# Mutations in an antibody Fv directed at an ArsR-type helix-turn-helix protein

Target, an HTH arsR-type domain-containing protein from Pseudomonadota: MLMDDVTRISALANESRLAVMRWLKQPRKHFPPQPHGDFDELGVCCTYITEKLGIAPATTTRHMRILADAGLVQATRAGKFTYYKRIDGALEQLGRDLLQL

Starting Fv: VH: QVQLVESGGGVVRPGRSLRLSCAASGFTLGNYVMNWVRQAPGKGLEWVAYIMPRSIFIYYRDSVKGRFTISRDDSKNTLYLQMNSLRTEDTAVYYCARENTRPRPRGINDFMLDVWGLGTTVTVSS VL: DIVMTQSPLSLSVTPGEPASISCRSSQSLEFYKGIYALDWYLQKPGHSPQLLIYLASKRFSGVPDRFSGSGSGTEYTLKISRVEAEDVGVYYCMQGNELPYTFGQGTKLEIK

Backbone model:
Amino acid sequence: MLMDDVTRISALANESRLAVMRWLKQPRKHFPPQPHGDFDELGVCCTYITEKLGIAPATTTRHMRILADAGLVQATRAGKFTYYKRIDGALEQLGRDLLQL
Amino acid sequence: QVQLVESGGGVVRPGRSLRLSCAASGFTLGNYVMNWVRQAPGKGLEWVAYIMPRSIFIYYRDSVKGRFTISRDDSKNTLYLQMNSLRTEDTAVYYCARENTRPRPRGINDFMLDVWGLGTTVTVSS
Amino acid sequence: DIVMTQSPLSLSVTPGEPASISCRSSQSLEFYKGIYALDWYLQKPGHSPQLLIYLASKRFSGVPDRFSGSGSGTEYTLKISRVEAEDVGVYYCMQGNELPYTFGQGTKLEIK
Repeated sequence: MLMDDVTRISALANESRLAVMRWLKQPRKHFPPQPHGDFDELGVCCTYITEKLGIAPATTTRHMRILADAGLVQATRAGKFTYYKRIDGALEQLGRDLLQL
Repeated sequence: QVQLVESGGGVVRPGRSLRLSCAASGFTLGNYVMNWVRQAPGKGLEWVAYIMPRSIFIYYRDSVKGRFTISRDDSKNTLYLQMNSLRTEDTAVYYCARENTRPRPRGINDFMLDVWGLGTTVTVSS
Repeated sequence: DIVMTQSPLSLSVTPGEPASISCRSSQSLEFYKGIYALDWYLQKPGHSPQLLIYLASKRFSGVPDRFSGSGSGTEYTLKISRVEAEDVGVYYCMQGNELPYTFGQGTKLEIK
């Protein structure tokens, strides 16, 4: 299933979303220890992303939905918590697609 | 040795305030989720409040929301519960409890309330 | 909120005999694939609670192997294979699946 080029490019055309993509590449570098969920298996919980961005929780949710709709991150729910991690290879594939323009 | 010791309980009239402290020793409080749990005289356990490391996330039972404030001072290795607008229904022994997590190879870490304090008694009466 | 219901609420056991305590939740406690956020605690007379079992079936360090937990979904059981005098107290189940965390009513265990 291919994502629309405009959708994927637009998802990255935001300073907060770019920052999140960088942080999710190296969660242990950017976030404190996570109580309930493994960073590698589940990703980073929404509360950690919200705190680091310094914005309202609803705004974080919107950013993460934009990234998820673009196929760049995946969301995993466990109890009360939602975790986000990068989808392996997705950003690299976008880079390859852009070079074919 | 890992230990939690609560203090700050006492007898107060309705509408007054108390601040409970929970001093941690033998471990770094800043690495753990912390909880307050209470027990009214002759009754069961009732969870009160939850706080993540760095105070990133805080949650309260509905009956205390807006009146109680959980906080932590990791430099003093101490957990707090500020209790305002106290009611007779708040009369209880208050425990702090450590929520420990242990990494697993996959998925969700193991978690449990593995260390409980000794308790401090709060009595709200006219 | 998830309602936790224990049965029985009181239990009187001859030393050396088995005991079984049930805990039922108003919704599934499956926190994540195959992980059930159900703990068991013992509060001995005059003491603070102590952890026995976590994640439905995992025995906490130092807890005697006569204690075992089982269950999944909405039904959980704590078993004591041979009750000893030191096991006297009130047993609580607690769900850790969602906030607010909630406890069962407690089961008082006494020795005959």

The site spans a target loop from Pro32 to Asp38, helical residues between Glu41 and Glu51, and a strand-and-turn segment from Thr76 to Phe81. In the starting design, the heavy chain covers the loop, especially Pro35 and His36, and reaches Thr47, Tyr48, Glu51 and Phe81. The light chain lies along the segment from Thr76 to Lys80, and both chains meet Leu42.

Antibody residues are labelled heavy or light, and numbering is sequential along each chain. All structures and binding effects here are computed, and none of these antibodies has been made or assayed.

## 1. Heavy R54K

Heavy R54K, in CDR-H2, is predicted to boost binding greatly over the starting design. The arginine rests against target Pro32 and forms a salt bridge with Glu51, whereas the lysine only grazes Pro32. Lysine keeps the positive charge in a shorter side chain, but a lost salt bridge would ordinarily be a cost, so the contacts do not explain the gain. This variant becomes the running best.

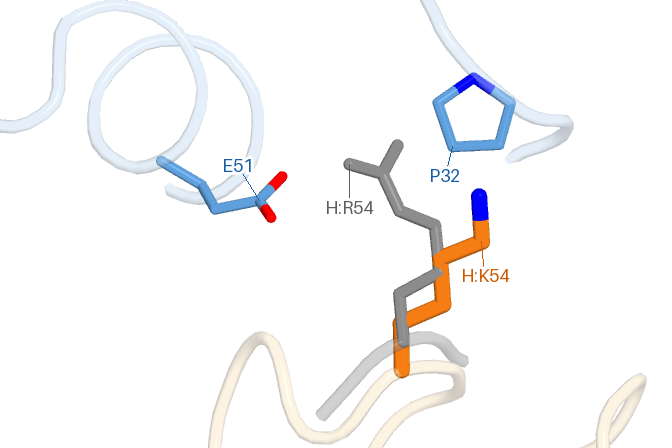
Heavy R54K is shown with the old side chain in gray, the new one in orange, and target Pro32 and Glu51 in blue. The close-ups each come from a single predicted structure, whose polar contacts are dashed; some don't hold up in repeat predictions, and the text doesn't count them.

## 2. Light Y32T

In CDR-L1, light Y32T is predicted to diminish binding sharply. The tyrosine hydrogen-bonds to target Glu41 and lies against Leu42, Thr76 and Ala78. With threonine, the complex cannot be modelled reliably. Threonine also has a hydroxyl, but is probably too short to span the target's helix and strand as the ring does. The running best keeps its tyrosine.

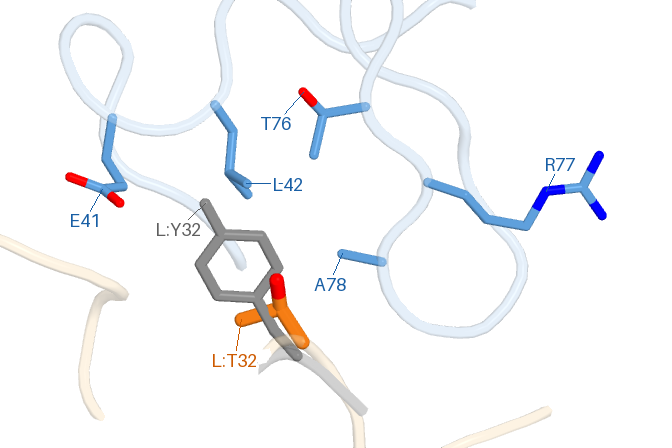
Light Y32T is shown with target Glu41, Leu42, Thr76, Arg77 and Ala78.

## 3. Light L99R

Light L99R, in CDR-L3, is predicted to diminish binding severely. The leucine contacts target Lys80, while the arginine variant has no dependable placement on the target. Repulsion between arginine and that lysine is a plausible cause, though only an inference. The mutation is dropped.

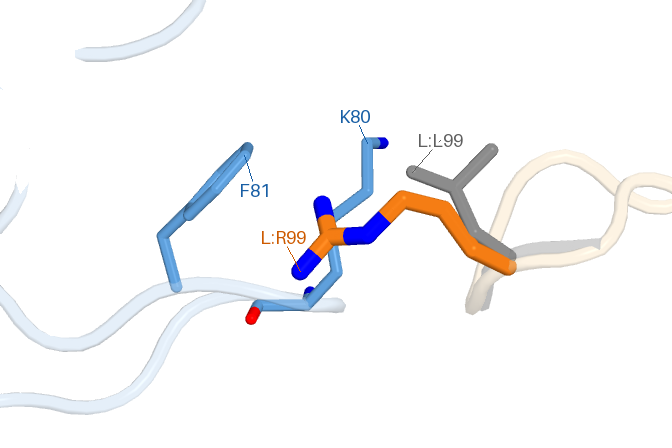
Light L99R is overlaid on the earlier design's pose beside target Lys80 and Phe81.

## 4. Heavy T101P + light Y32R

Together, heavy T101P + light Y32R are predicted to diminish binding greatly. In the running best, heavy Thr101 of CDR-H3 touches target Pro35, and light Tyr32 reaches target Glu41, Leu42, Thr76 and Ala78. The variant's arrangement is too uncertain to assign new contacts. Proline may constrain CDR-H3 unfavorably, and arginine, although able to pair with glutamate, may be a poor substitute for the aromatic ring. Neither mutation can be blamed alone, and neither is kept.

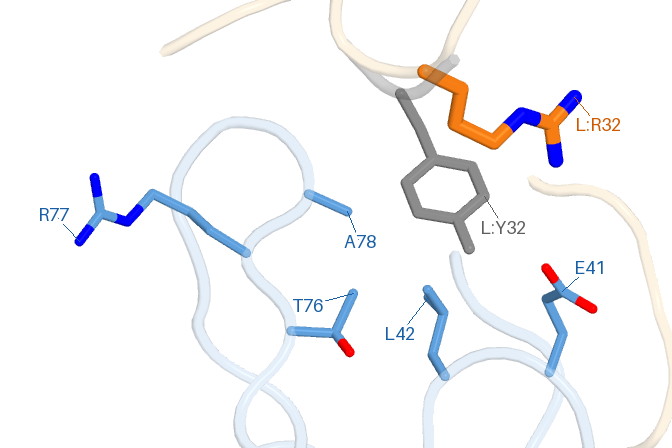
Light Y32R is overlaid on the earlier design's pose with target Glu41, Leu42, Thr76, Arg77 and Ala78.

## 5. Heavy T101A + light L99W

The pair heavy T101A + light L99W is predicted to boost binding. Heavy Ala101 has only a faint contact with target Pro35, where threonine sat closely. Light Trp99 retains the leucine's contact with target Lys80 and extends to Phe81. Elsewhere, heavy Tyr50 comes against target Phe81, and the backbone of light Gly96 gains a hydrogen bond to target Lys80.

A broad indole ring suits both the hydrocarbon stem of a lysine and a neighboring aromatic ring, which may underlie the gain, although this variant does not separate the two mutations. Both enter the running best.

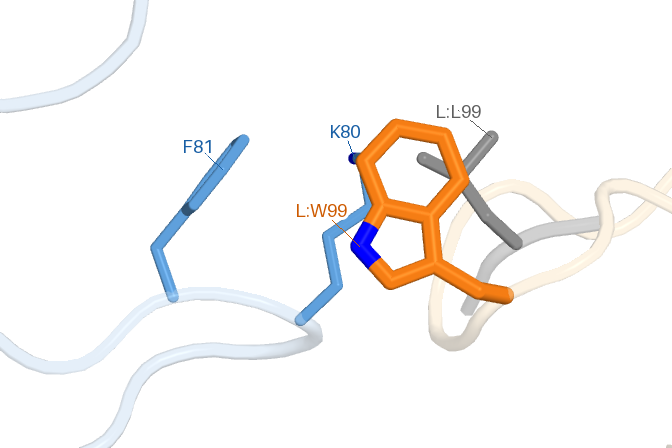
Light L99W is shown beside target Lys80 and Phe81.

## 6. Heavy M52S

Heavy M52S, in CDR-H2, is predicted to diminish binding by a wide margin. The methionine lies against target Phe81, and no trustworthy complex emerges with serine. A small polar side chain probably leaves that aromatic surface poorly covered. Methionine stays.

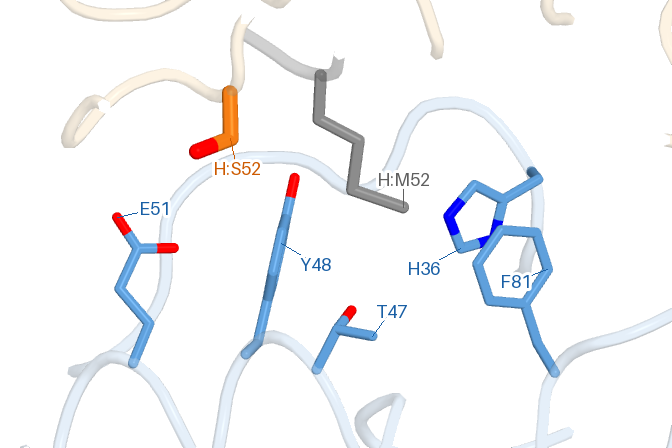
Heavy M52S is shown among target His36, Thr47, Tyr48, Glu51 and Phe81.

## 7. Light W99D

Light W99D is predicted to diminish binding steeply. It removes the ring that contacts target Lys80 and Phe81, and the variant's position on the target is unresolved. Aspartate could in principle pair with the lysine, but opposite charge appears insufficient to replace a large nonpolar surface. The running best is unchanged.

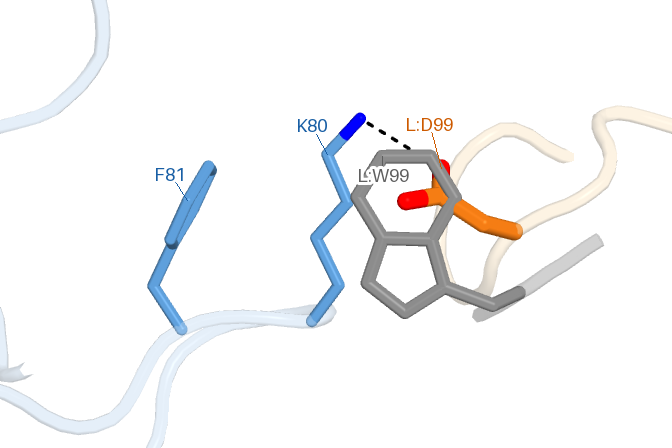
Light W99D is shown with target Lys80 and Phe81.

## 8. Light N97E + W99L

Combining light N97E + W99L is predicted to diminish binding greatly. Light Asn97 shares a backbone-to-backbone hydrogen bond with target Lys80, whereas the glutamate merely brushes Gly79 and Lys80. Light Leu99 loses the tryptophan's contact with target Phe81 and scarcely reaches Lys80. Hydrogen bonds from light Gly96 and Tyr101 to target Lys80 also disappear, as does the contact between heavy Tyr50 and target Phe81.

Heavy Asn109 gains a hydrogen bond to the backbone of target Gln34 and a contact with Gly37, and light Phe31 meets target His36. These additions apparently fail to offset the loosening around target Lys80. The share of each mutation is unclear, and both are discarded.

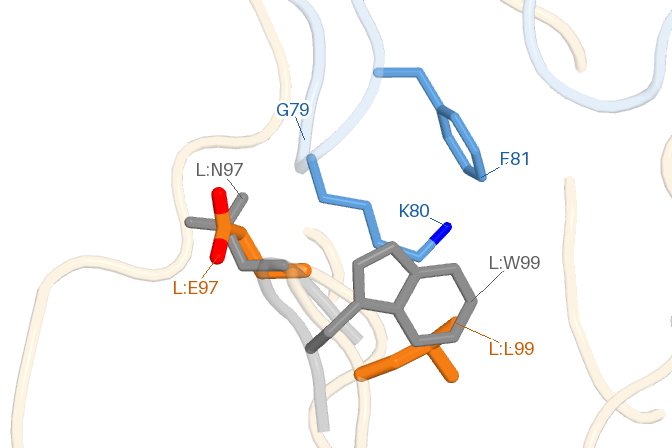
Light N97E + W99L is shown with target Gly79, Lys80 and Phe81.

## 9. Heavy M52T

Heavy M52T is predicted to diminish binding severely. As with serine, replacing the methionine next to target Phe81 yields no reliable model of the complex. Threonine adds a methyl group, but its short, branched side chain probably still lacks the necessary nonpolar reach. It is not carried forward.

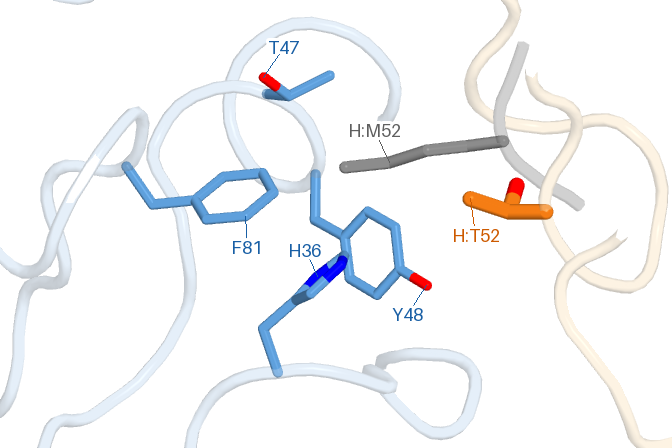
Heavy M52T is shown near target His36, Thr47, Tyr48 and Phe81.

## 10. Light W99N

The mutation light W99N is predicted to diminish binding sharply. Without the tryptophan against target Lys80 and Phe81, the antibody cannot be placed with confidence. Since neutral asparagine fares poorly just as aspartate does, the missing ring is a likelier cause than charge. Tryptophan is retained.

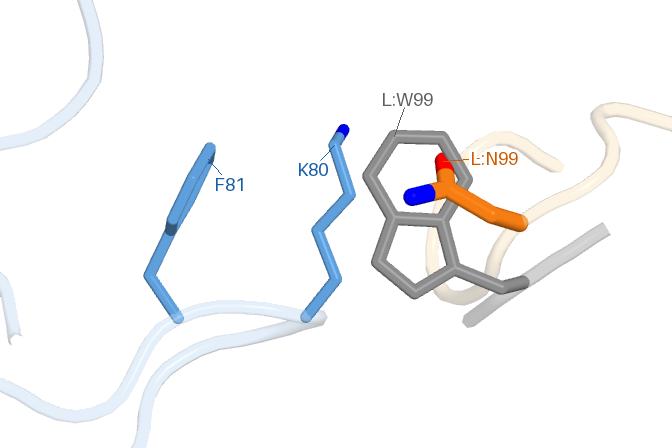
Light W99N is shown next to target Lys80 and Phe81.

## 11. Heavy M52Y + light E98D

Heavy M52Y + light E98D is predicted to diminish binding greatly. Heavy Tyr52 gives up the methionine's contact with target Phe81, instead meeting Pro35 and Tyr48 and hydrogen-bonding to His36. Light Glu98 forms a salt bridge with target Arg77, while the shorter aspartate contacts and pairs with Lys80. Meanwhile, heavy Tyr50 parts from target Phe81, and the backbones of light Gly96 and Asn97 lose their hydrogen bonds to target Lys80.

The new interactions seem to come at the expense of the existing fit around target Lys80 and Phe81. Either mutation or both could be responsible, and neither is adopted.

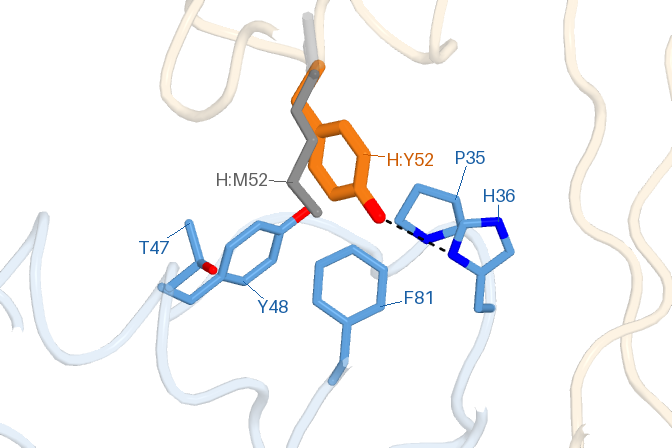
Heavy M52Y is shown with target Pro35, His36, Thr47, Tyr48 and Phe81.

## 12. Heavy I56V

In CDR-H2, heavy I56V is predicted to diminish binding. Isoleucine and valine both contact target Tyr48 and Glu51, so no lost partner accounts for the decline. Valine is one carbon smaller and may fill the space against this helix less completely. Isoleucine remains.

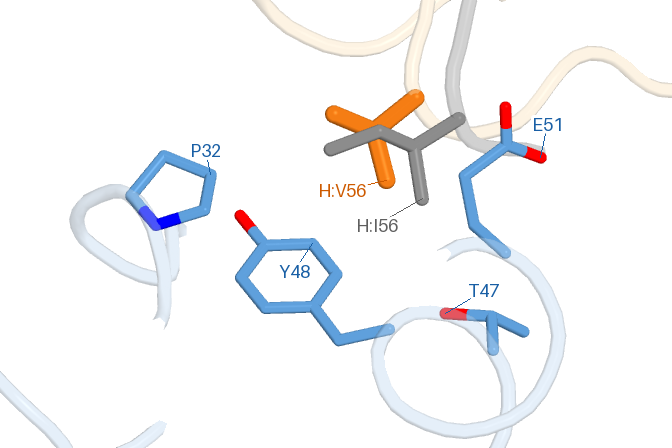
Heavy I56V is shown beside target Pro32, Thr47, Tyr48 and Glu51.

## 13. Heavy G107K

Heavy G107K, in CDR-H3, is predicted to boost binding. The glycine makes a backbone-to-backbone hydrogen bond with target Asp38, whereas the lysine has only marginal contact with that residue. The direct contacts therefore leave the gain unexplained. Positive charge may be favorable near acidic target Asp38 and Glu41, although no salt bridge is modelled. The mutation joins the running best.

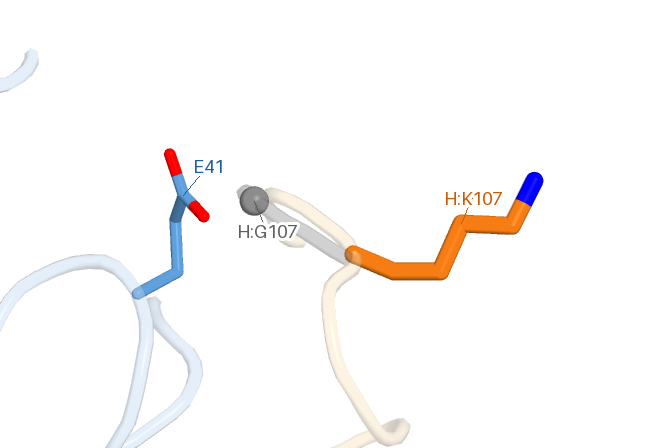
Heavy G107K is shown with target Glu41.

## 14. Light W99L

On its own, the reversion light W99L is predicted to diminish binding greatly. Where tryptophan covers target Lys80 and Phe81, leucine only skims Lys80. Light Gly96 and Tyr101 lose their hydrogen bonds to that lysine, and heavy Tyr50 loses its bond to target His36. In exchange, heavy Asn109 bonds to the backbone of target Gln34, and light Phe31 contacts target His36.

This variant isolates the value of the tryptophan, which may also hold neighboring residues in position. It suggests that light L99W contributes to the gain in variant 5, while the separate effect of heavy T101A remains unknown. The running best keeps light Trp99.

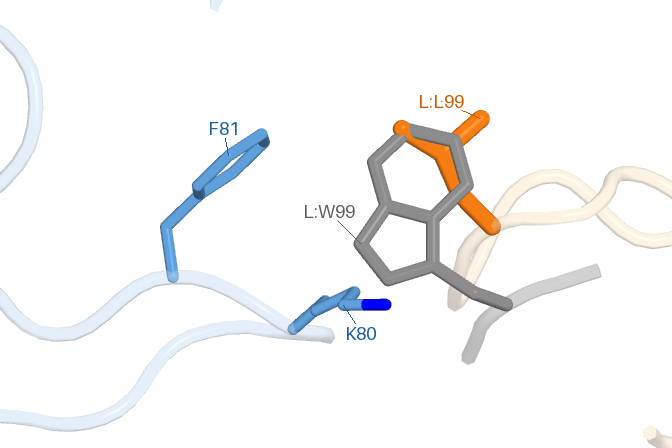
Light W99L is shown beside target Lys80 and Phe81.

## 15. Heavy R106H

Heavy R106H, in CDR-H3, is predicted to leave binding essentially unchanged. The arginine hydrogen-bonds to target Asp38 through its backbone, while the histidine makes only a glancing contact with target Glu41. Neither that bond nor the arginine side chain appears decisive. The running best stays as it is.

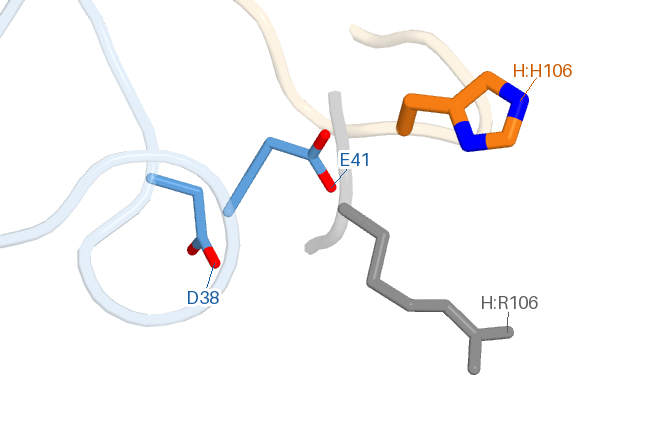
Heavy R106H is shown with target Asp38 and Glu41.

## 16. Heavy Y50F + light Y101E

Jointly, heavy Y50F + light Y101E are predicted to diminish binding. In CDR-H2, heavy Phe50 still touches target His36 and Phe81 but lacks the hydroxyl for the hydrogen bond to His36. In CDR-L3, light Tyr101 both lies against and hydrogen-bonds to target Lys80, and glutamate replaces these interactions with a salt bridge. The new charge pair may not repay the lost hydrogen bonding and ring contact, but the two mutations cannot be judged separately. Both are set aside.

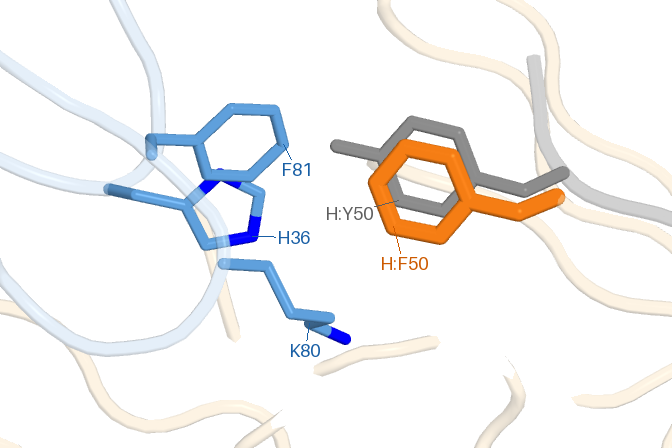
Heavy Y50F is shown with target His36, Lys80 and Phe81.

## The final design and what the target favors

The best design overall carries heavy R54K + T101A + G107K and light L99W. This combination is predicted to boost binding greatly over the start, and its interface is modelled with moderate confidence.

Final Fv: VH: QVQLVESGGGVVRPGRSLRLSCAASGFTLGNYVMNWVRQAPGKGLEWVAYIMPKSIFIYYRDSVKGRFTISRDDSKNTLYLQMNSLRTEDTAVYYCARENARPRPRKINDFMLDVWGLGTTVTVSS VL: DIVMTQSPLSLSVTPGEPASISCRSSQSLEFYKGIYALDWYLQKPGHSPQLLIYLASKRFSGVPDRFSGSGSGTEYTLKISRVEAEDVGVYYCMQGNEWPYTFGQGTKLEIK

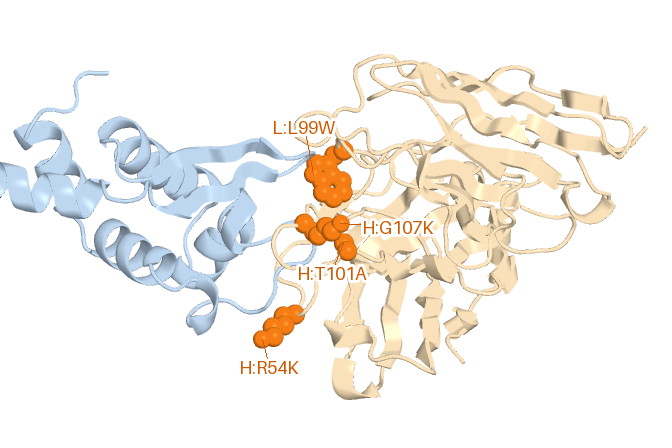
The final complex is shown with the target in pale blue, the antibody in pale orange, and side chains that differ from the start as orange spheres.

The predictions most clearly favor a close, largely aromatic fit around target Lys80 and Phe81. Tryptophan is the preferred residue among those tried at light position 99, accompanied by hydrogen bonds to target Lys80 from light Tyr101 and the backbones of light Gly96 and Asn97. Against target Phe81, heavy position 52 favors flexible, nonpolar methionine. Light position 32 favors tyrosine, which hydrogen-bonds to target Glu41 while covering Leu42, Thr76 and Ala78, and heavy position 56 favors isoleucine over valine against target Tyr48 and Glu51.

In the model, heavy Tyr50 and Asn109 hold target His36 through hydrogen bonds, and light Phe31 engages target Ala78 and Gly79, although none of these antibody positions is varied alone. At the edge of the interface, lysine is favored at heavy positions 54 and 107 for reasons the contacts do not reveal, and heavy position 106 tolerates histidine.

The predictions disfavor short polar side chains at heavy position 52 and light positions 32 and 99, and a charge of either sign at light position 99. They also caution against judging a mutation by its salt bridges, since variants that gain one while giving up ring contacts and hydrogen bonds are predicted to bind less well.